# Shaping a nanobody against ribosomal protein uS4

Our target was bacterial small ribosomal subunit protein uS4: MAHYSGPRLRKVRALGVSLPGLTHKEPDKRKLPPGEAGSQHRRRRLSTYRMQLTEKQKIRFNYGLSEKQLRNYYEEAARHTGETGKIMLQLIERRLDNIVARSGFVSTIPAARQLVAHGHVTVNGRRVDIPSYLVGVGDVVSLREKSRDLKVVVDNIAQGRGIGVPAFLEVDPMNRKVFVKALPSREDIPLDVQERMVVEFYSK

Our starting binder was this nanobody: QLQLVESGGGLVQAGGSLRLSCTASGSTYLMGWFRQGPGKEREFVAYILWDGITTYYADSVKGRFTISRDNAKNTLYLQMNSLKSEDTAVYYCAATSLAYGPKHVWGKGTRVTVSS

Modelled complex:
Amino acid sequence: MAHYSGPRLRKVRALGVSLPGLTHKEPDKRKLPPGEAGSQHRRRRLSTYRMQLTEKQKIRFNYGLSEKQLRNYYEEAARHTGETGKIMLQLIERRLDNIVARSGFVSTIPAARQLVAHGHVTVNGRRVDIPSYLVGVGDVVSLREKSRDLKVVVDNIAQGRGIGVPAFLEVDPMNRKVFVKALPSREDIPLDVQERMVVEFYSK
Amino acid sequence: QLQLVESGGGLVQAGGSLRLSCTASGSTYLMGWFRQGPGKEREFVAYILWDGITTYYADSVKGRFTISRDNAKNTLYLQMNSLKSEDTAVYYCAATSLAYGPKHVWGKGTRVTVSS
Repeated sequence: MAHYSGPRLRKVRALGVSLPGLTHKEPDKRKLPPGEAGSQHRRRRLSTYRMQLTEKQKIRFNYGLSEKQLRNYYEEAARHTGETGKIMLQLIERRLDNIVARSGFVSTIPAARQLVAHGHVTVNGRRVDIPSYLVGVGDVVSLREKSRDLKVVVDNIAQGRGIGVPAFLEVDPMNRKVFVKALPSREDIPLDVQERMVVEFYSK
Repeated sequence: QLQLVESGGGLVQAGGSLRLSCTASGSTYLMGWFRQGPGKEREFVAYILWDGITTYYADSVKGRFTISRDNAKNTLYLQMNSLKSEDTAVYYCAATSLAYGPKHVWGKGTRVTVSS
């Protein structure tokens, strides 16, 4: 996803929350969401459907997922015993593009997806160019030797920008390596979302 | 297909030591130890890269366990010292090979029981 700055800010304003995987911009808490600022009428309470849809869209936009992809993660999560919403987020957080973004090699998931798709990333020494590849415990994600000095990578590592390295990853920036030492927990996921509402949206 | 055979598990008193071994049927790239305790999910214990030098340890075992490998023998080791009852688990060897893709292959496991 090349140079894409305009609609990202609109999505942040429309949802009223930070989307750390998509952009570093925070919503201006003093501004009303788009389309609501000019209304003088009493606002009706949002329907259950509209609240559930809003929470679903937070996940889609933060991780850059299609509707089909998010539904597929829900369906896979629903097959497991446990809290479906948390399992769903765990599966999504394990995406290779997200792991690359959380490692700090690049600052956003769109940038990480581009690195992966263009063949700059390895998993356990083998090139993997599938952004949705699910990374597991014990995997070592790294940059290919020829890619370690890409300007975007060097600049991002030097500045320390990004989503933040979660506790389930151990990053070696010097060697352009990330070790996955555990499955992600809900506390590792910085997105402000009520995942239970997303499960409710799909369960109907 | 790459095969892994663990050995060295057993019963040991708290405070004691054990050394686990894992022999691979061919060349390996990455190797590590995982464990699954009673009623728990499988967890990472220790991991070593192909260079035989770069290592990672779970916080719960850091300072007590030492991972090493002998690439000439295709063998992985885990020296476990100062064992605690919470170290009781089935220990699994895991490895990758550049010939077989990025996925880990797993051994059958070896049981370690630490009595207090």

The site was a stretch of target strands and loops. Binder Y29, T96, L98 and P102 gathered around the target's N124 to R126 loop, while binder F44, Y47 and Y56 met target F179 on a strand. Numbering is sequential along each chain, with no antibody scheme, so residues named here from 123 upward are the target's and the rest are the binder's.

Nothing was measured at the bench: all structures and binding effects were computed. Each design was built on, and compared with, the best one so far, which we call the template.

## 1. Y56->H

The Y56->H variant was predicted to engage the target far less strongly than the template. Tyrosine had rested against target E170 and F179, and with histidine no reliable binding arrangement emerged. In this background, the smaller, more polar ring may have covered F179 too poorly. We kept the template.

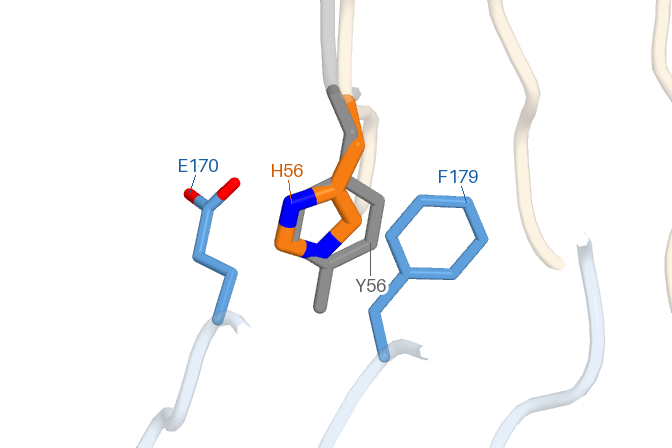
Y56->H near target E170 and F179, with the old side chain gray, the new one orange and target residues blue. Throughout, dashed lines are the polar contacts of just the one model drawn; a bond that most other predictions lack is treated as absent in the text.

## 2. T54->W

With T54->W, predicted binding fell below the template's. Threonine had made no lasting contact with the target, and the tryptophan variant could not be placed with confidence, so the contacts left this loss unexplained. The template stood.

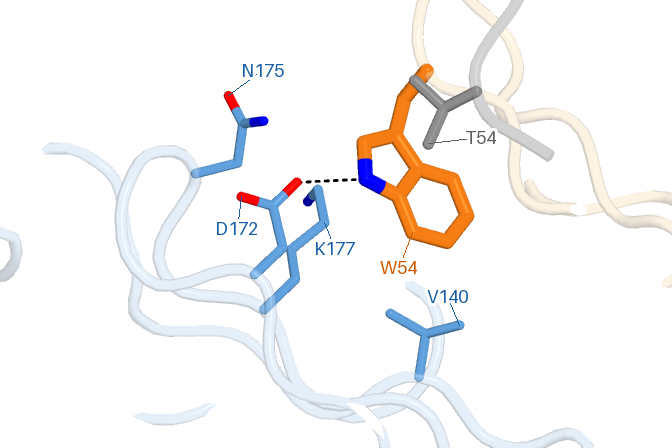
T54->W beside target V140, D172, N175 and K177.

## 3. P102->I

Once P102->I was made, the binder was expected to grip far more loosely than the template. Proline had nestled against target V123 and Y133, with a backbone hydrogen bond to N124. The variant had no dependable pose, perhaps because this version of the binder relied on proline to stiffen its loop. The template was unchanged.

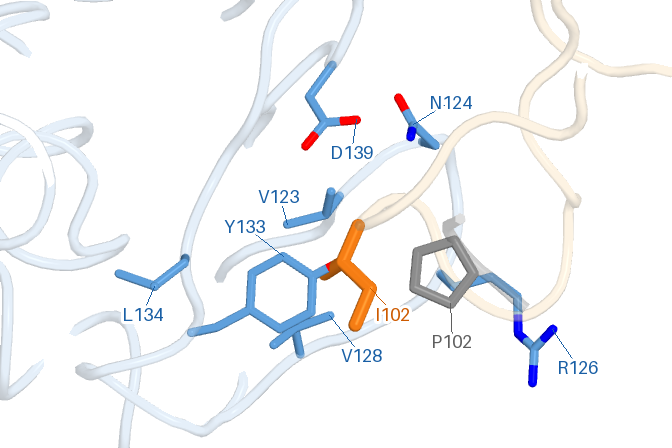
P102->I laid onto the earlier pose, near target V123, N124, R126 and Y133.

## 4. Y29->F + Y56->H + P102->V + K103->H

After Y29->F + Y56->H + P102->V + K103->H, modelled binding was much weaker than the template's. Y29 had touched target N124 and G125, Y56 had met E170 and F179, P102 had engaged V123, N124 and Y133, and K103 had grazed Y133. No convincing complex remained, and we could not blame any single mutation. We discarded the set.

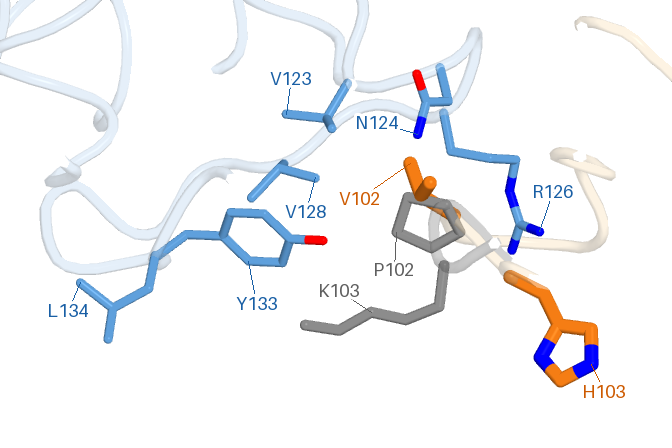
P102->V + K103->H laid onto the earlier pose, near target V123, N124 and Y133.

## 5. W50->D + T54->W + Y56->H + A99->E

Consider W50->D + T54->W + Y56->H + A99->E, which raised predicted affinity above the template's. Where threonine had made no steady contact, W54 lay against target V140 and K177 and hydrogen-bonded to D172. H56 kept tyrosine's neighbours, E170 and F179, and added a hydrogen bond to E170. Position 50 stayed out of regular contact, and position 99 still only brushed R126.

Both new rings carry an NH group, a plausible match for those two acidic residues. Yet each had lost ground alone, so their effect apparently depended on the accompanying mutations. All four entered the new template.

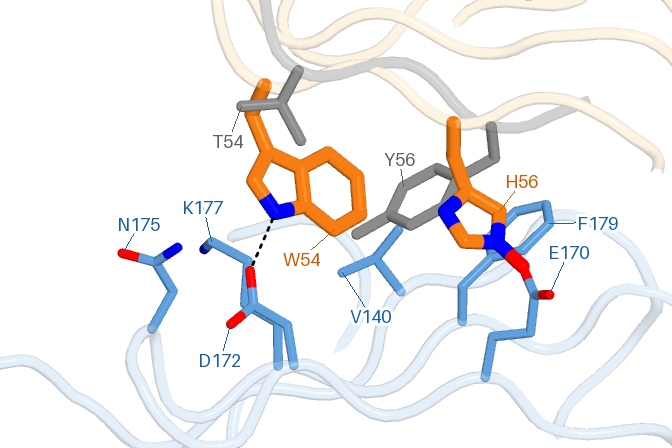
T54->W + Y56->H among target V140, E170, D172, K177 and F179.

## 6. L30->R + Y47->W + W54->Y + P102->W

The L30->R + Y47->W + W54->Y + P102->W variant was computed to engage far more weakly than the template. L30 had touched target N124 and V140, while Y47, W54 and P102 had combined packing with hydrogen bonds to G138, D172 and N124, respectively. The variant found no credible placement. Crowding by larger side chains was one possible cause, but the four effects could not be separated. None was retained.

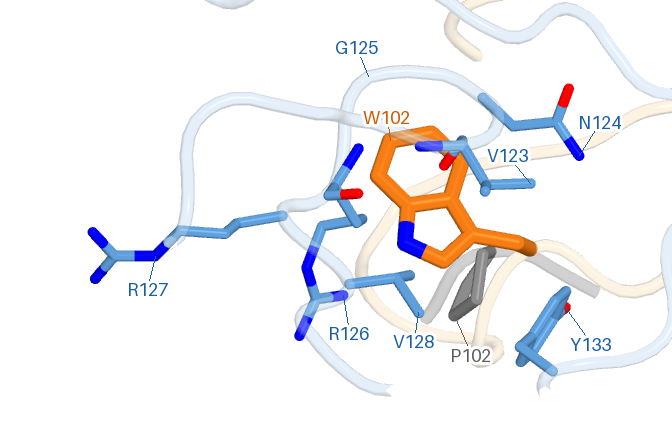
P102->W laid onto the earlier pose, near target V123, N124, R126 and Y133.

## 7. T96->I

The T96->I design trailed the template badly in predicted binding. Threonine had sat against target N124, and with isoleucine the whole pose became uncertain. A small, hydroxyl-bearing side chain probably suited that polar neighbour better than a larger hydrocarbon. We kept threonine.

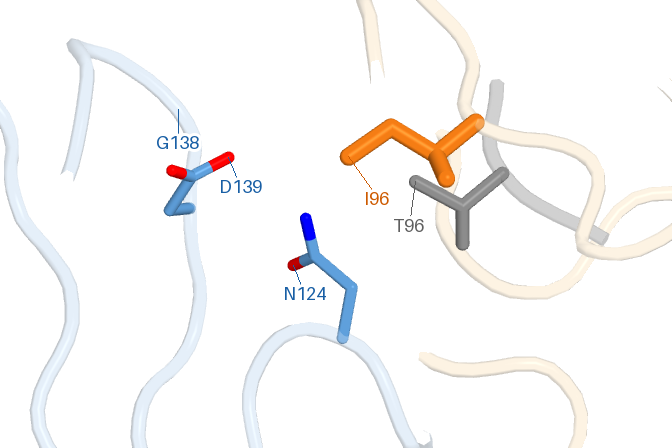
T96->I beside target N124, G138 and D139.

## 8. G101->E

Once G101->E was made, the expected grip was looser than the template's. Like glycine, glutamate only skimmed target R126, with no salt bridge appearing. Binder Y100 gained a backbone hydrogen bond to R126, but L30 lost its contact with N124. Replacing a flexible glycine may have shifted the loop unfavorably, and we dropped the mutation.

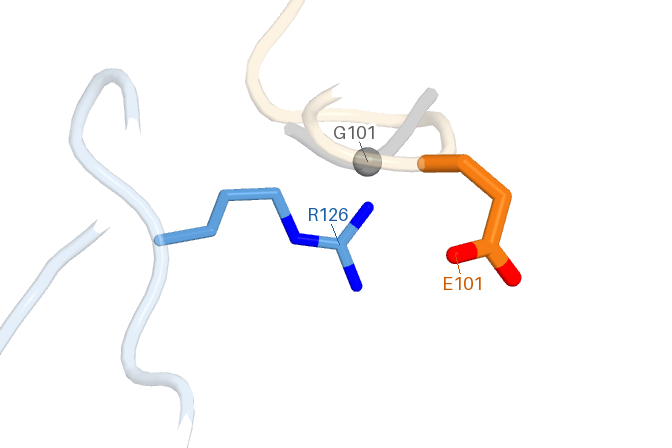
G101->E near target R126.

## 9. P102->I

After P102->I on the current template, the binder was predicted to bind more tightly. Isoleucine preserved proline's contacts with target V123, R126 and Y133, and its backbone hydrogen bond to N124. With the same partners, a snugger hydrophobic fit was only a guess at the cause.

Remember that this very mutation fared far worse in design 3. Perhaps the mutations from design 5 now steadied the complex enough to make proline's rigidity unnecessary. I102 joined the template.

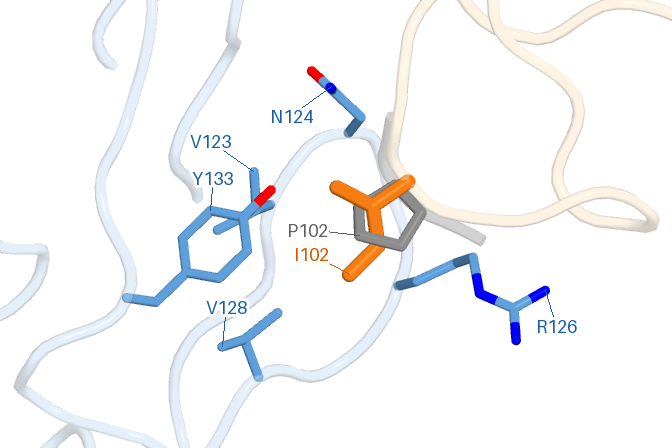
P102->I among target V123, N124, R126, V128 and Y133.

## 10. K103->R

Take K103->R, which left computed affinity about level with the template's. Lysine had scarcely reached target Y133, whereas arginine leaned on it and hydrogen-bonded to the L134 backbone. The extra contacts brought no clear advantage, possibly because pinning down a long, flexible side chain has a cost. Lysine stayed.

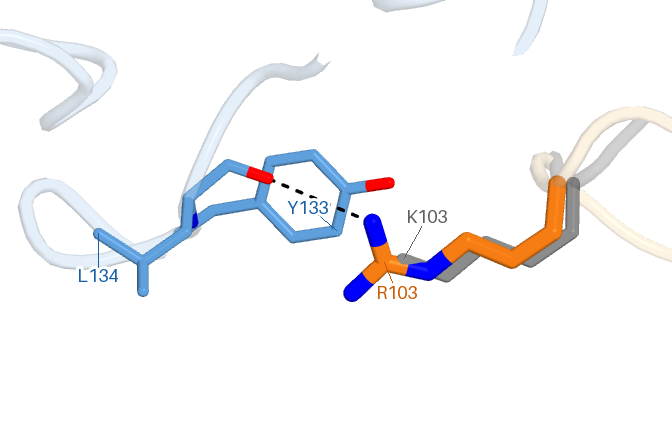
K103->R beside target Y133 and L134.

## 11. K103->Y

The K103->Y variant was predicted to engage far less strongly than the template. Lysine's glancing contact with target Y133 hardly explained why the variant lacked a reliable pose. Since arginine was tolerated, this position may have preferred a flexible, positive side chain to a ring. Again we kept lysine.

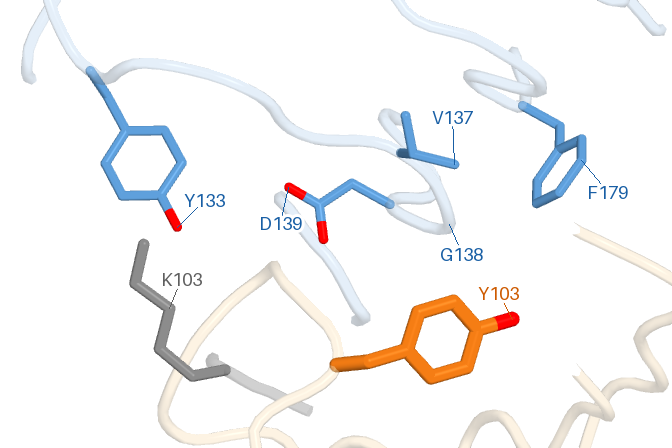
K103->Y laid onto the earlier pose, near target Y133, V137, G138 and D139.

## 12. Y29->S

With Y29->S, modelled binding fell well short of the template's. Tyrosine had lain across target N124 and G125, and the serine variant had no trustworthy placement. Glycine leaves the backbone accessible to a broad ring, and serine was probably too small to cover that surface. Y29 remained.

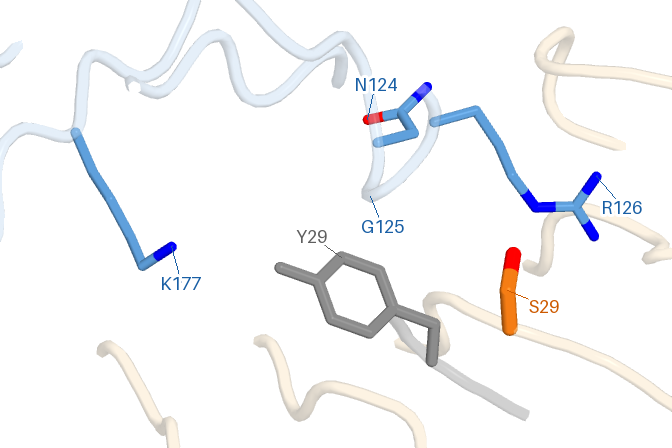
Y29->S near target N124, G125, R126 and K177.

## 13. L30->G

Once L30->G was made, the binder was expected to grip far more tightly than the template. Leucine had touched target N124 and V140, while glycine made no persistent contact. Elsewhere, binder F44 regained contact with K181, L49 returned to K177, and W54 settled against D172, although Y47 lost its packing against G138 and H104 against D139.

Removing bulk, or freeing the backbone, may have let the binder seat itself better on the strands. This design became the template.

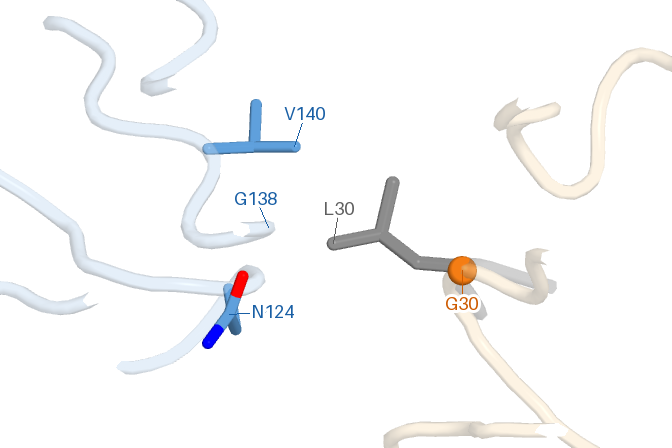
L30->G beside target N124, G138 and V140.

## 14. S97->T

After S97->T, predicted binding was much looser than the template's. Serine had only grazed target R126, so direct contacts did not explain why the pose became uncertain. The added methyl group might have disturbed the binder's own loop. We kept serine.

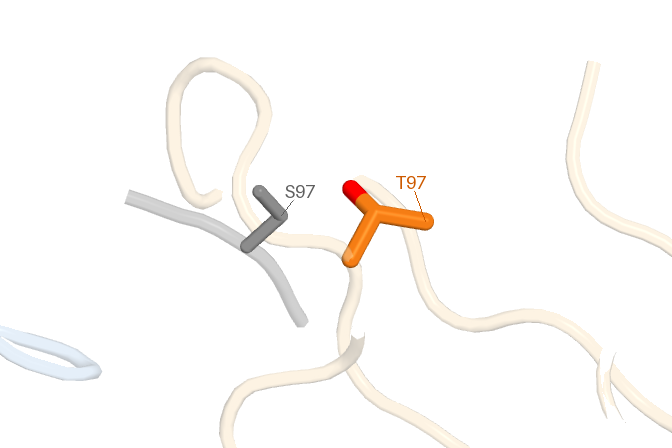
S97->T, with no target residue close enough to be drawn.

## 15. W54->T

Consider W54->T, which lowered computed affinity far below the template's. Tryptophan had spanned target V140, D172, K177 and F179 and hydrogen-bonded to D172. Threonine held none of these contacts, the pose shifted, and binder H104 lost its hydrogen bond to the G138 backbone. This single reversal suggested that W54 anchored the interface in this background, and we retained it.

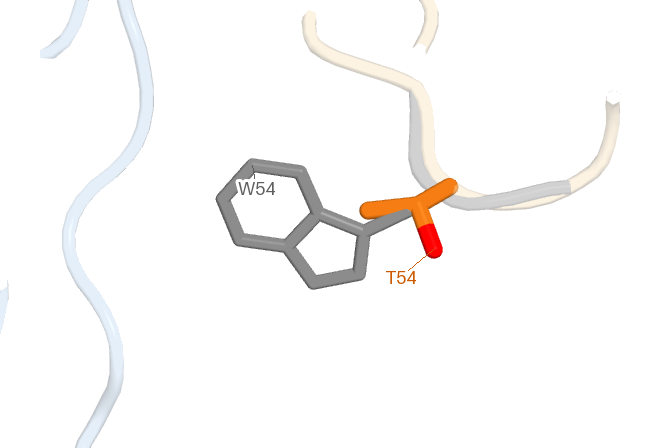
W54->T with the old binder laid onto the new pose and no target residue close enough to be drawn.

## What this target wanted

The best binder was design 13, predicted to bind far better than the start: QLQLVESGGGLVQAGGSLRLSCTASGSTYGMGWFRQGPGKEREFVAYILDDGIWTHYADSVKGRFTISRDNAKNTLYLQMNSLKSEDTAVYYCAATSLEYGIKHVWGKGTRVTVSS

It carried L30->G + W50->D + T54->W + Y56->H + A99->E + P102->I, and its interface was modelled with confidence.

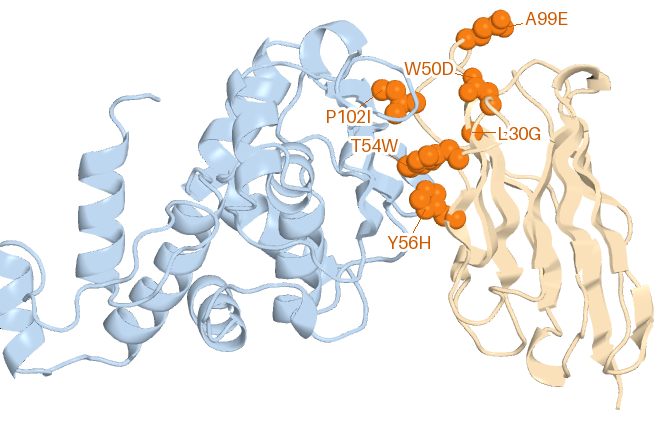
The whole final complex, with the target pale blue, the binder pale orange and side chains that differ from the start as orange spheres.

On the target's strands, the predictions favored rings that could both pack and hydrogen-bond: binder W54 at D172 and, less certainly, H56 at E170, with F44 and Y47 also surrounding F179. D50 and E99 came along, but were never tested alone.

Around the target's N124 loop, they favored an aromatic ring at binder position 29, glycine at 30, a small polar threonine at 96 and, once design 5's mutations were present, hydrophobic isoleucine at 102. Hydrogen bonds involving backbone atoms tied binder L98 to R126, I102 to N124 and H104 to G138.

They disfavored shrinking Y29 or W54, enlarging T96 or S97, and placing glutamate at 101 or tyrosine at 103. Above all, they favored combinations: three mutations in the best design had each weakened predicted binding when made alone on the starting nanobody.